Engineer: The target is a metal-dependent transcriptional regulator from Thermoplasmata, possibly just one domain of it, and we start from a 71-residue minibinder.

Target: MTTGRIEDYLEALNFIIKKKGYAKVKDIAAYFDISPSSVTEMFQKLEKQGFVNYEKYGGATLTKKGEKIAVNTRKKHDTIYQFLRIFDVPNEVANEDACRIEHVVHKKTMLRLTQFVSFINKYDKKPRWLEHFQQYYTTGSLPECERIEKNK

Starting binder: MGISSDDRHFADQYISRAKRRFKDGNLKSAERQLKEAKEILDASKLTEEERNYYYGKIESLAKKVAERMKQ

The predicted pose of the binder on its target:
């Protein structure tokens, strides 16, 4: 859990710093809905690992090392989110599941997921095979016109 | 234009958590989470459709939270 939790913190820190210039303990505590003392402990840990610059008045900025991790994590999240959306997973569910999955996916798998999402995004319209899949999970059947003509 | 990927992601996280906190009866936390989501959306460039969607969700849940806090 420590690697995934570190990535979650750095991702949140990067977002808040981009919006506010500085991330206070209260901002992170609100985002994760946890105690300020838990956030303070994590900021100290992140500082020891070289990911943040932590000030004694309760605020943090990212180091270049921390920023690289945050940016990479956001990219993985976006890829997984878009992948789930291709299959009509609802926005909130796709967002939550992407957050869970992004920390555990091998980079070789991420490469193929990224390529697949890019491939689908080059179409102006949903490909017919994807429409047939949507029909299948909705009805349990393939398009009847095509089956009737072929299988009589 | 529309909502950025980052703004959408973080707003969705706050809204989702607010729903869970409301169901758990933690009304103060639900209220704080909705306030944070609104702050992001107020600073975002939203299409009219996105505005109706997000503010509709926030307002609907905020009303429920407020009603239960009065009890």
């Amino acid at each position: 859990m420590t690697t995934g939790r570190i990535e979650d913190y750095l991702e949140a820190l990067n977002f808040i710093i981009k919006k506010k210039g500085y991330a206070k303990v209260k901002d992170i505590a609100a985002y994760f809905d946890i105690s300020p003392s838990s956030v303070t402990e994590m900021f100290q840990k992140l500082e020891k690992q070289g990911f943040v610059n932590y000030e004694k008045y309760g605020g943090a900025t990212l180091t270049k090392k921390g920023e690289k991790i945050a940016v990479n994590t956001r990219k993985k999240h976006d890829t997984i989110y878009q992948f789930l959306r291709i299959f009509d997973v609802p926005n909130e569910v796709a967002n939550e599941d992407a957050c869970r999955i992004e920390h555990v996916v091998h980079k070789k798998t991420m490469l193929r997921l990224t390529q697949f999402v890019s491939f689908i995004n080059k179409y102006d319209k949903k490909p017919r095979w994807l429409e047939h899949f949507q029909q299948y999970y909705t009805t349990g059947s393939l398009p009847e016109c095509e089956r009737i003509e072929k299988n009589k | 234009m529309g909502i950025s990927s980052d703004d959408r992601h973080f707003a969705d996280q706050y809204i989702s958590r607010a729903k869970r906190r409301f169901k758990d009866g933690n009304l103060k936390s639900a209220e704080r989470q909705l306030k944070e989501a609104k702050e992001i959306l107020d600073a975002s460039k939203l299409t009219e459709e996105e505005r109706n969607y997000y503010y509709g969700k926030i307002e609907s849940l905020a009303k429920k939270v407020a009603e239960r806090m009065k009890q």

What does the site look like?

Analyst: It is mostly helical. The target offers aromatic surface at F15, Y31 and F32, with D33 in an adjoining loop. Its polar features include E11, K18, K19, R74, H77, E92, N95 and E96. Every structure and outcome here is a computed prediction, untested by experiment.

Engineer: Take H9→T + R17→M in the binder's first helix. H9 lies against target R74 and hydrogen-bonds to H77 and N95. R17 bonds to the backbone of target Y31 and rests on F32 and D33. Does predicted binding go down?

Analyst: Yes, steeply, and the mutant has no reliable placement. Threonine is short and methionine lacks arginine's hydrogen-bond donors, so either could cost an anchor.

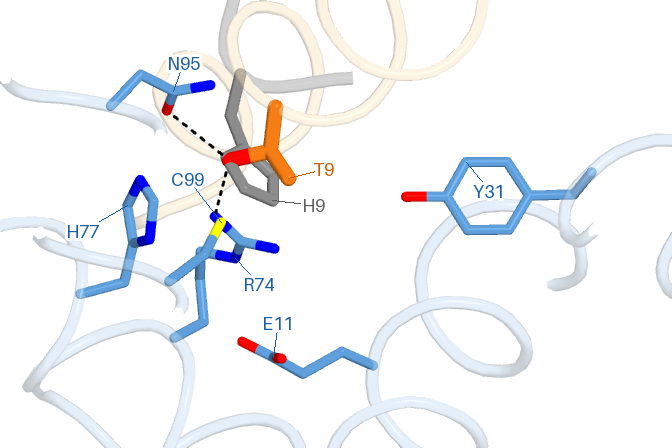
H9→T near target R74, H77 and N95, with the old side chain gray, the new one orange and target residues blue. These views use one predicted model apiece and draw its polar contacts as dashes; the text counts only contacts that most of the models share.

Engineer: Binder Y53, in the third helix, only grazes target N91. Would Y53→S strengthen the predicted grip?

Analyst: No, the predicted grip weakens, and the pose becomes uncertain. So faint a contact hardly explains that; perhaps the ring supports the binder's own fold.

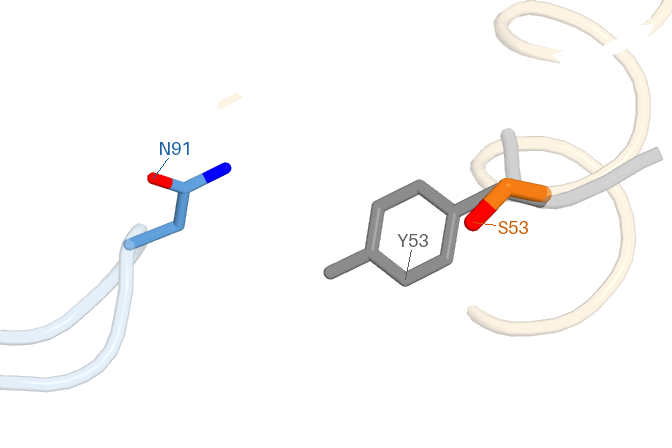
Y53→S beside target N91.

Engineer: In the first helix, D7 forms a salt bridge with target K19, and F10 nestles among target E11, A12, F15 and Y31. Would D7→E + F10→V be expected to raise or lower binding against the incumbent, still our starting design?

Analyst: Lower it a lot, most likely, with no dependable pose. Glutamate keeps the charge while valine gives up a broad ring, so I suspect position 10, though the pair isn't separated.

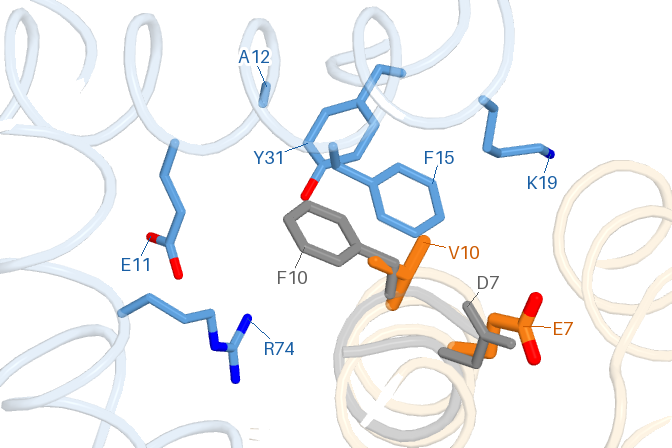
F10→V + D7→E with target E11, F15, K19 and Y31.

Engineer: Binder S5 hydrogen-bonds to target R74 and D78. In the second helix, E36 touches target A30 and I40 touches F15. How is computed binding affected by S5→E + E36→M + I40→L?

Analyst: Positively, in the prediction, so this becomes the incumbent. E5 makes a backbone hydrogen bond with target R74, M36 sits on A30, and L40 skims F15 and K19. Binder R21 and Q33 gain bonds to the target's F32 and Y31 backbone, though some first-helix contacts loosen. Methionine may suit nonpolar A30 better than a charge does, but no single mutation can take the credit.

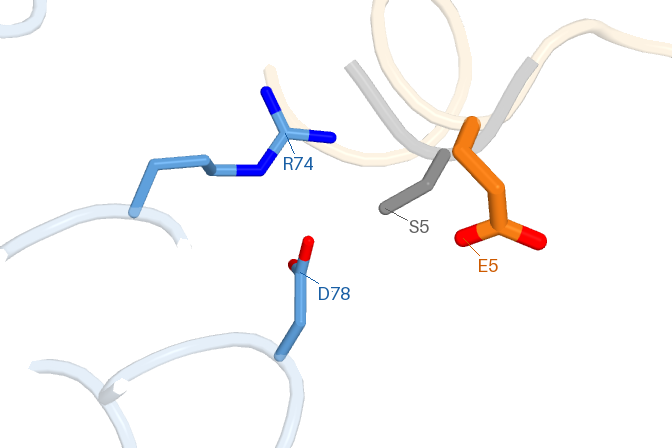
S5→E beside target R74 and D78.

Engineer: Binder Q13, midway along the first helix, brushes target Y31, N95 and C99. After Q13→W, does predicted binding fall?

Analyst: Yes, sharply, and the binder has no trustworthy position. The space between those residues may be too tight for tryptophan.

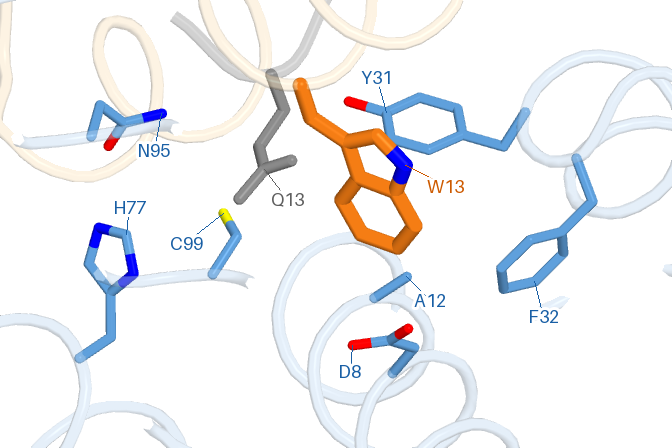
Q13→W among target Y31, N95 and C99.

Engineer: In the incumbent, H9 hydrogen-bonds to target E11 and H77 and leans on R74 and H77. Would H9→Y tighten the modelled hold?

Analyst: Yes, it greatly strengthens predicted binding and is carried forward. Y9 keeps the bond to target E11 and still lies against R74 and H77, although the H77 hydrogen bond goes. The contacts alone don't explain the gain. The larger ring may fill the space better while its hydroxyl reaches the carboxylate.

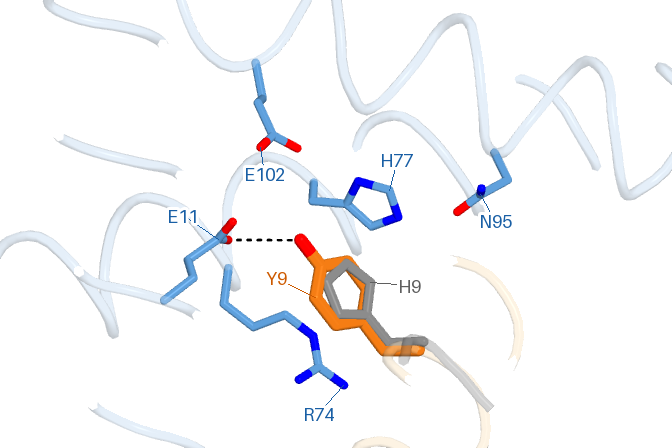
H9→Y with target E11, R74 and H77.

Engineer: Binder Y14, in the first helix, rests against target Y31. Is Y14→D predicted to raise or lower binding?

Analyst: It is expected to lower it substantially. D14 scarcely reaches target Y31, and binder R17 loses its contact with target F32. A small charged group is probably a poor cover for an aromatic surface.

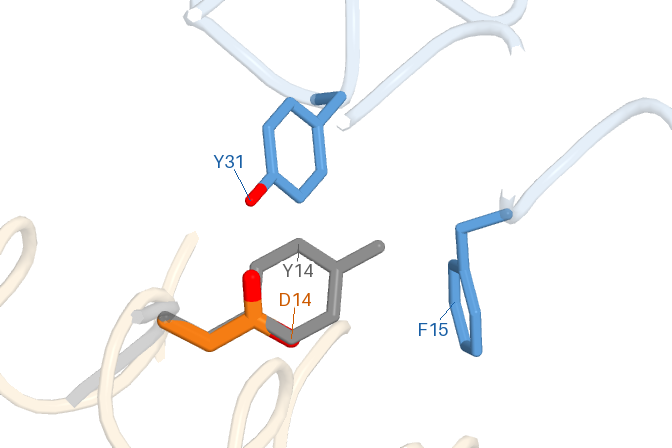
Y14→D near target F15 and Y31.

Engineer: Binder Q13 lightly touches target Y31, H77, N95 and C99, while R17 holds the Y31 backbone and lies on F32. What does Q13→I + R17→M do to modelled binding?

Analyst: The predicted effect is strongly negative. Both new side chains merely graze target Y31, and binder Q33 loses its bond to the target's A30 backbone. Losing arginine's hydrogen bond and reach is a plausible cause, but isoleucine may contribute.

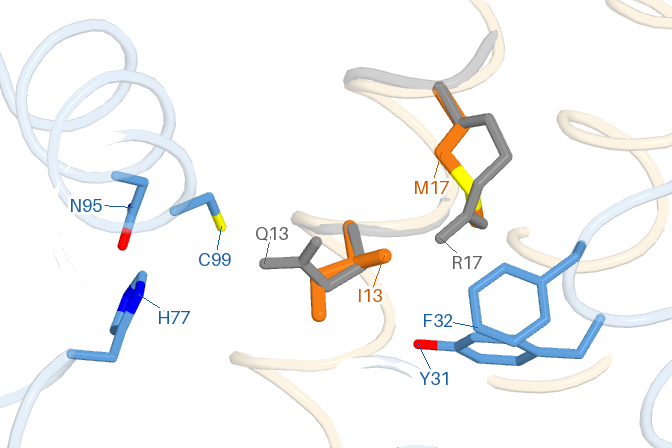
R17→M + Q13→I with target Y31, F32, N95 and C99.

Engineer: Binder D6 forms salt bridges with target K18 and R74, Y9 engages E11, R74 and H77, and F10 covers F15 and Y31. With D6→E + Y9→R + F10→E, does predicted binding drop?

Analyst: Yes, a long way, and no credible pose emerges. Arginine would put a positive charge by target R74, and glutamate at 10 a negative one against aromatic rings. Either could be costly.

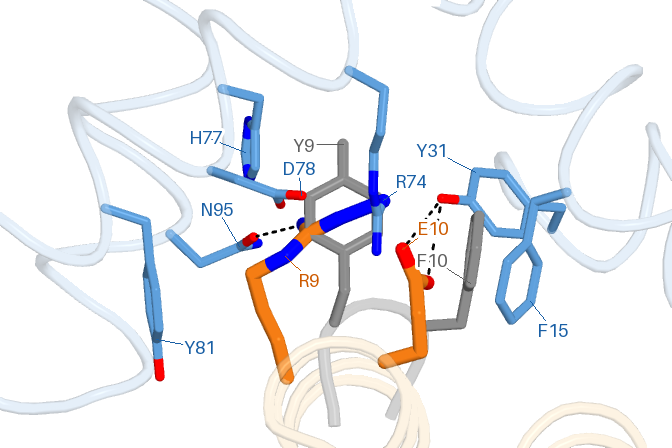
Y9→R + F10→E with target F15, Y31, R74 and H77.

Engineer: Binder D12 just reaches target N95, R17 still engages Y31 and F32, and L40 sits on F15. Would D12→E + R17→Q + L40→I be expected to improve the grip?

Analyst: No, the modelled grip is much weaker. E12 skims target N91 and N95, and I40 stays on F15. Q17 keeps the Y31 backbone bond but loses F32, while binder M36 leaves target A30. Arginine's length may matter as well as its hydrogen bonding, though the mutations are confounded.

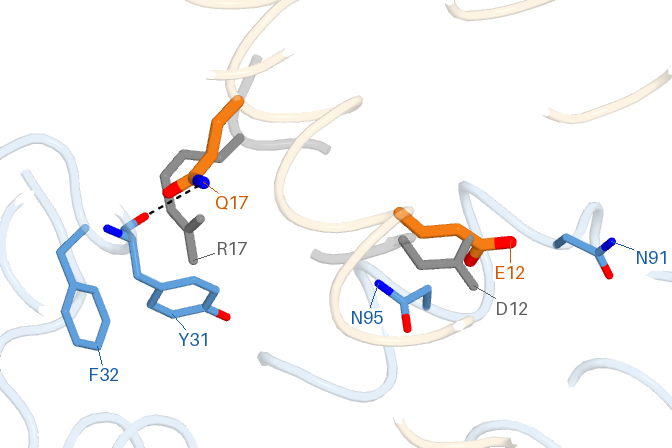
R17→Q + D12→E with target Y31, F32, N91 and N95.

Engineer: Binder S29, in the second helix, hydrogen-bonds to target D33. Relative to the incumbent, would S29→R be expected to raise or lower binding?

Analyst: Lower it heavily, the prediction says. R29 does form a salt bridge with target D33, but binder R21 loses its bonds to the F32 and D33 backbone, and binder D6 loses target K18. The long newcomer may crowd out a better-placed neighbor.

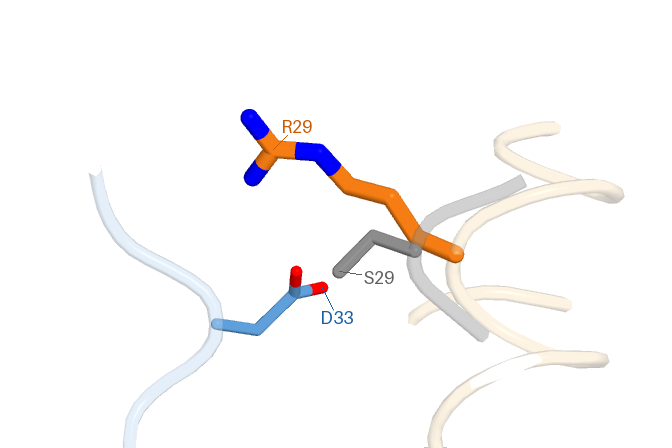
S29→R beside target D33.

Engineer: Binder Y14 contacts target Y31, S16 brushes N95 and E96, and second-helix R32 pairs with D33. How does predicted binding respond to Y14→F + S16→E + R32→A?

Analyst: Very negatively, as computed. F14 stays on target Y31, but E16 presses against like-charged E96, and A32 touches D33 without a salt bridge. Binder R21 loses its bridge to D33 too, and R17 its bond to target Y31. Repulsion and lost charge pairing seem likelier causes than the missing hydroxyl.

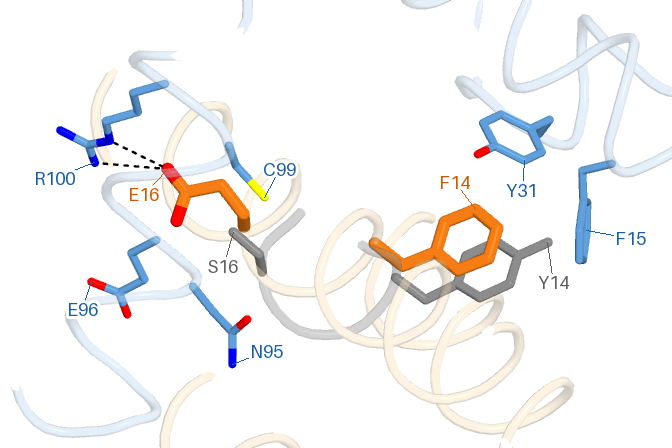
S16→E + Y14→F with target Y31, N95 and E96.

Engineer: Binder Y9 bonds to target E11, and D12 grazes N95. R21, late in the first helix, holds the target's F32 and D33 backbone and pairs with D33's charge. After Y9→F + D12→L + R21→N, does predicted binding decline?

Analyst: Yes, severely. F9 lies against target E11, R74 and H77 but cannot hydrogen-bond through its ring. L12 still hardly meets N95, and N21 retains only a hydrogen bond to D33. The lost polar contacts probably matter, in unknown proportions.

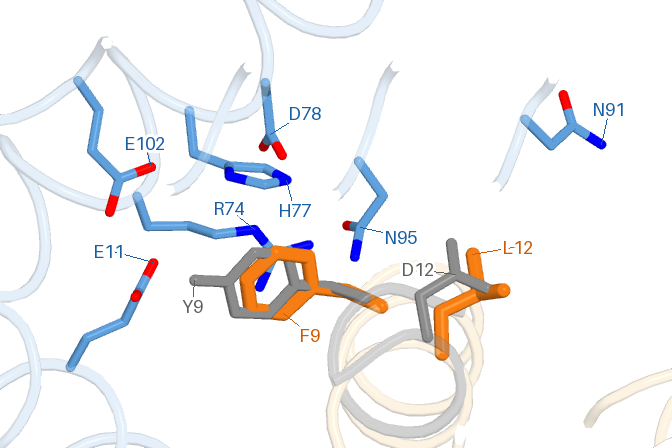
Y9→F + D12→L with target E11, R74, H77 and N95.

Engineer: Binder M1, in the terminal loop, has no lasting target contact, and Y14 lies on target Y31. Would M1→Q + Y14→V strengthen the computed hold?

Analyst: Yes, predicted binding strengthens, giving a new incumbent. Q1 stays free and V14 maintains contact with target Y31. Binder D6, F10 and R32 gain packing against target F15, E11 and D33 respectively. A compact nonpolar group at 14 may let the helix settle better, but a contribution from Q1 can't be excluded.

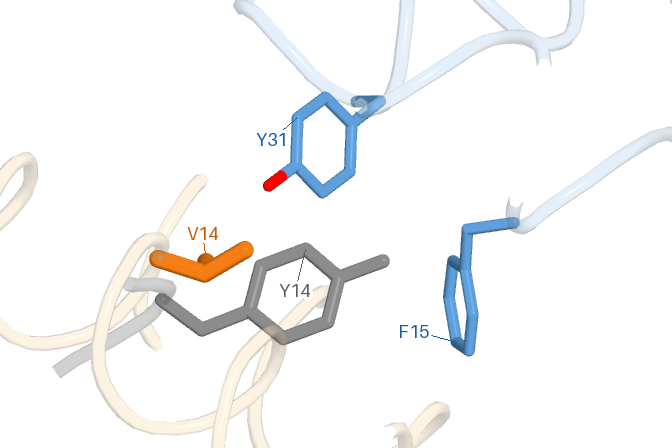
Y14→V near target F15 and Y31.

Engineer: Now binder D6 touches target F15 and pairs with R74, Y9 engages E11, R74 and H77, and F10 meets E11, F15 and Y31. Would D6→E + Y9→R + F10→Q move predicted binding up or down?

Analyst: Far down, most likely, with no reliable placement. A neutral residue at 10 doesn't rescue the combination. Removing both rings is the probable problem, although E6 is never tried alone.

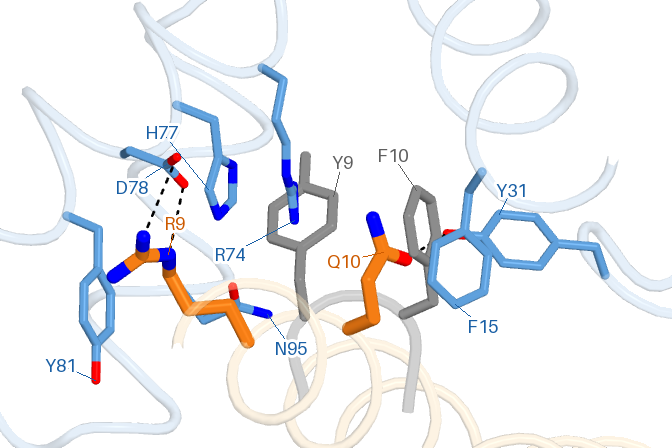
Y9→R + F10→Q with target F15, Y31, R74 and H77.

Engineer: Binder D6 has that salt bridge with target R74. R21 has one with target D33, plus a bond to the F32 backbone. How is modelled binding affected by D6→N + R21→H?

Analyst: Negatively, by the prediction. N6 stays on target F15 but offers R74 only a hydrogen bond, and H21 hardly reaches D33. Binder E5 also loses its bond to R74. Giving up charge pairing at both ends of the helix could explain it.

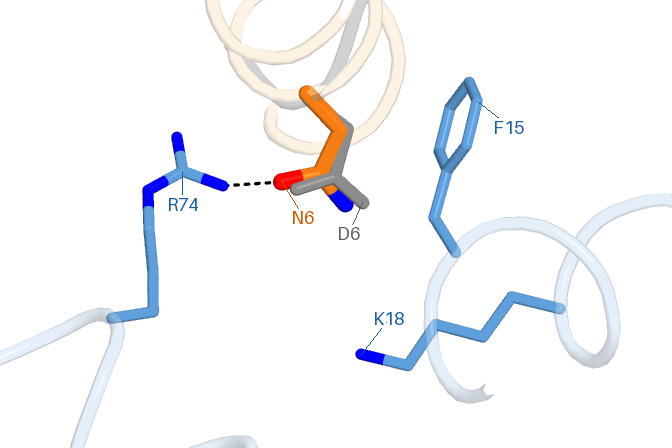
D6→N with target F15, K18 and R74.

Engineer: Binder Q1 is free, and Q13 brushes target E11, Y31 and C99. Binder Q33 bonds to the target's A30 and Y31 backbone and touches D33. With Q1→D + Q13→M + Q33→Y, does predicted binding go down?

Analyst: Yes, by a wide margin. D1 stays free, M13 settles on target C99, and Y33 bonds to the backbone of Y31, F32 and D33. However, binder R21 loses both its F32 bond and its D33 salt bridge. Tyrosine may displace it, echoing S29→R, though the other mutations could share the blame.

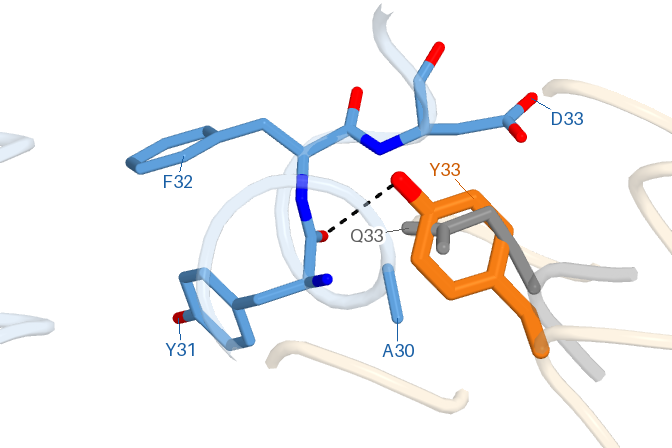
Q33→Y with target A30, Y31, F32 and D33.

Engineer: Which design comes out best overall?

Analyst: The one carrying M1→Q + S5→E + H9→Y + Y14→V + E36→M + I40→L. It is predicted to bind far better than the start, with a confidently modelled interface.

Final binder: QGISEDDRYFADQVISRAKRRFKDGNLKSAERQLKMAKELLDASKLTEEERNYYYGKIESLAKKVAERMKQ

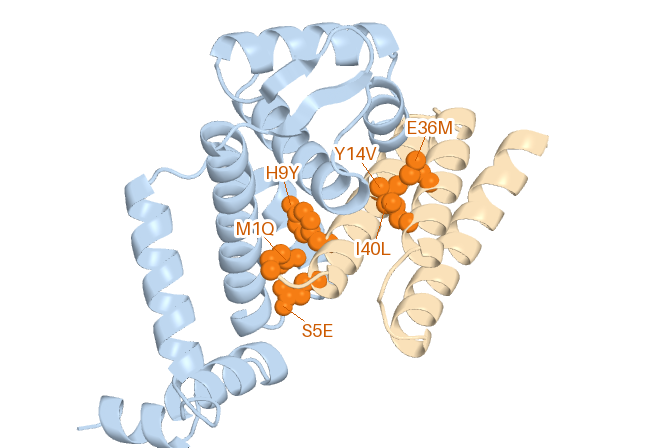
The final complex, with the target pale blue, the binder pale orange and side chains that differ from the start as orange spheres.

Engineer: So what does this target want from a binder?

Analyst: The predictions favor a first helix with tyrosine at 9, bonding to target E11 and lying against R74 and H77. That is the clearest gain from a lone mutation. The remaining preferences rest largely on combined mutations: phenylalanine at 10 over target F15 and Y31, a compact nonpolar residue at 14, and methionine at 36 and leucine at 40 facing target A30 and F15.

Around that core, they favor acids at binder 6 and 7 for target R74 and K19, and arginines at 17, 21 and 32 for the target's Y31 to D33 stretch. Binder S29 and Q33 complete that network, while glutamine at 13 and tyrosine at 53 look worth keeping.

They disfavor great bulk at binder 13, acids at 10, 14 or 16, and larger side chains at 29 or 33. Near target D33, a new contact seems a poor trade when it costs binder R21 its hold.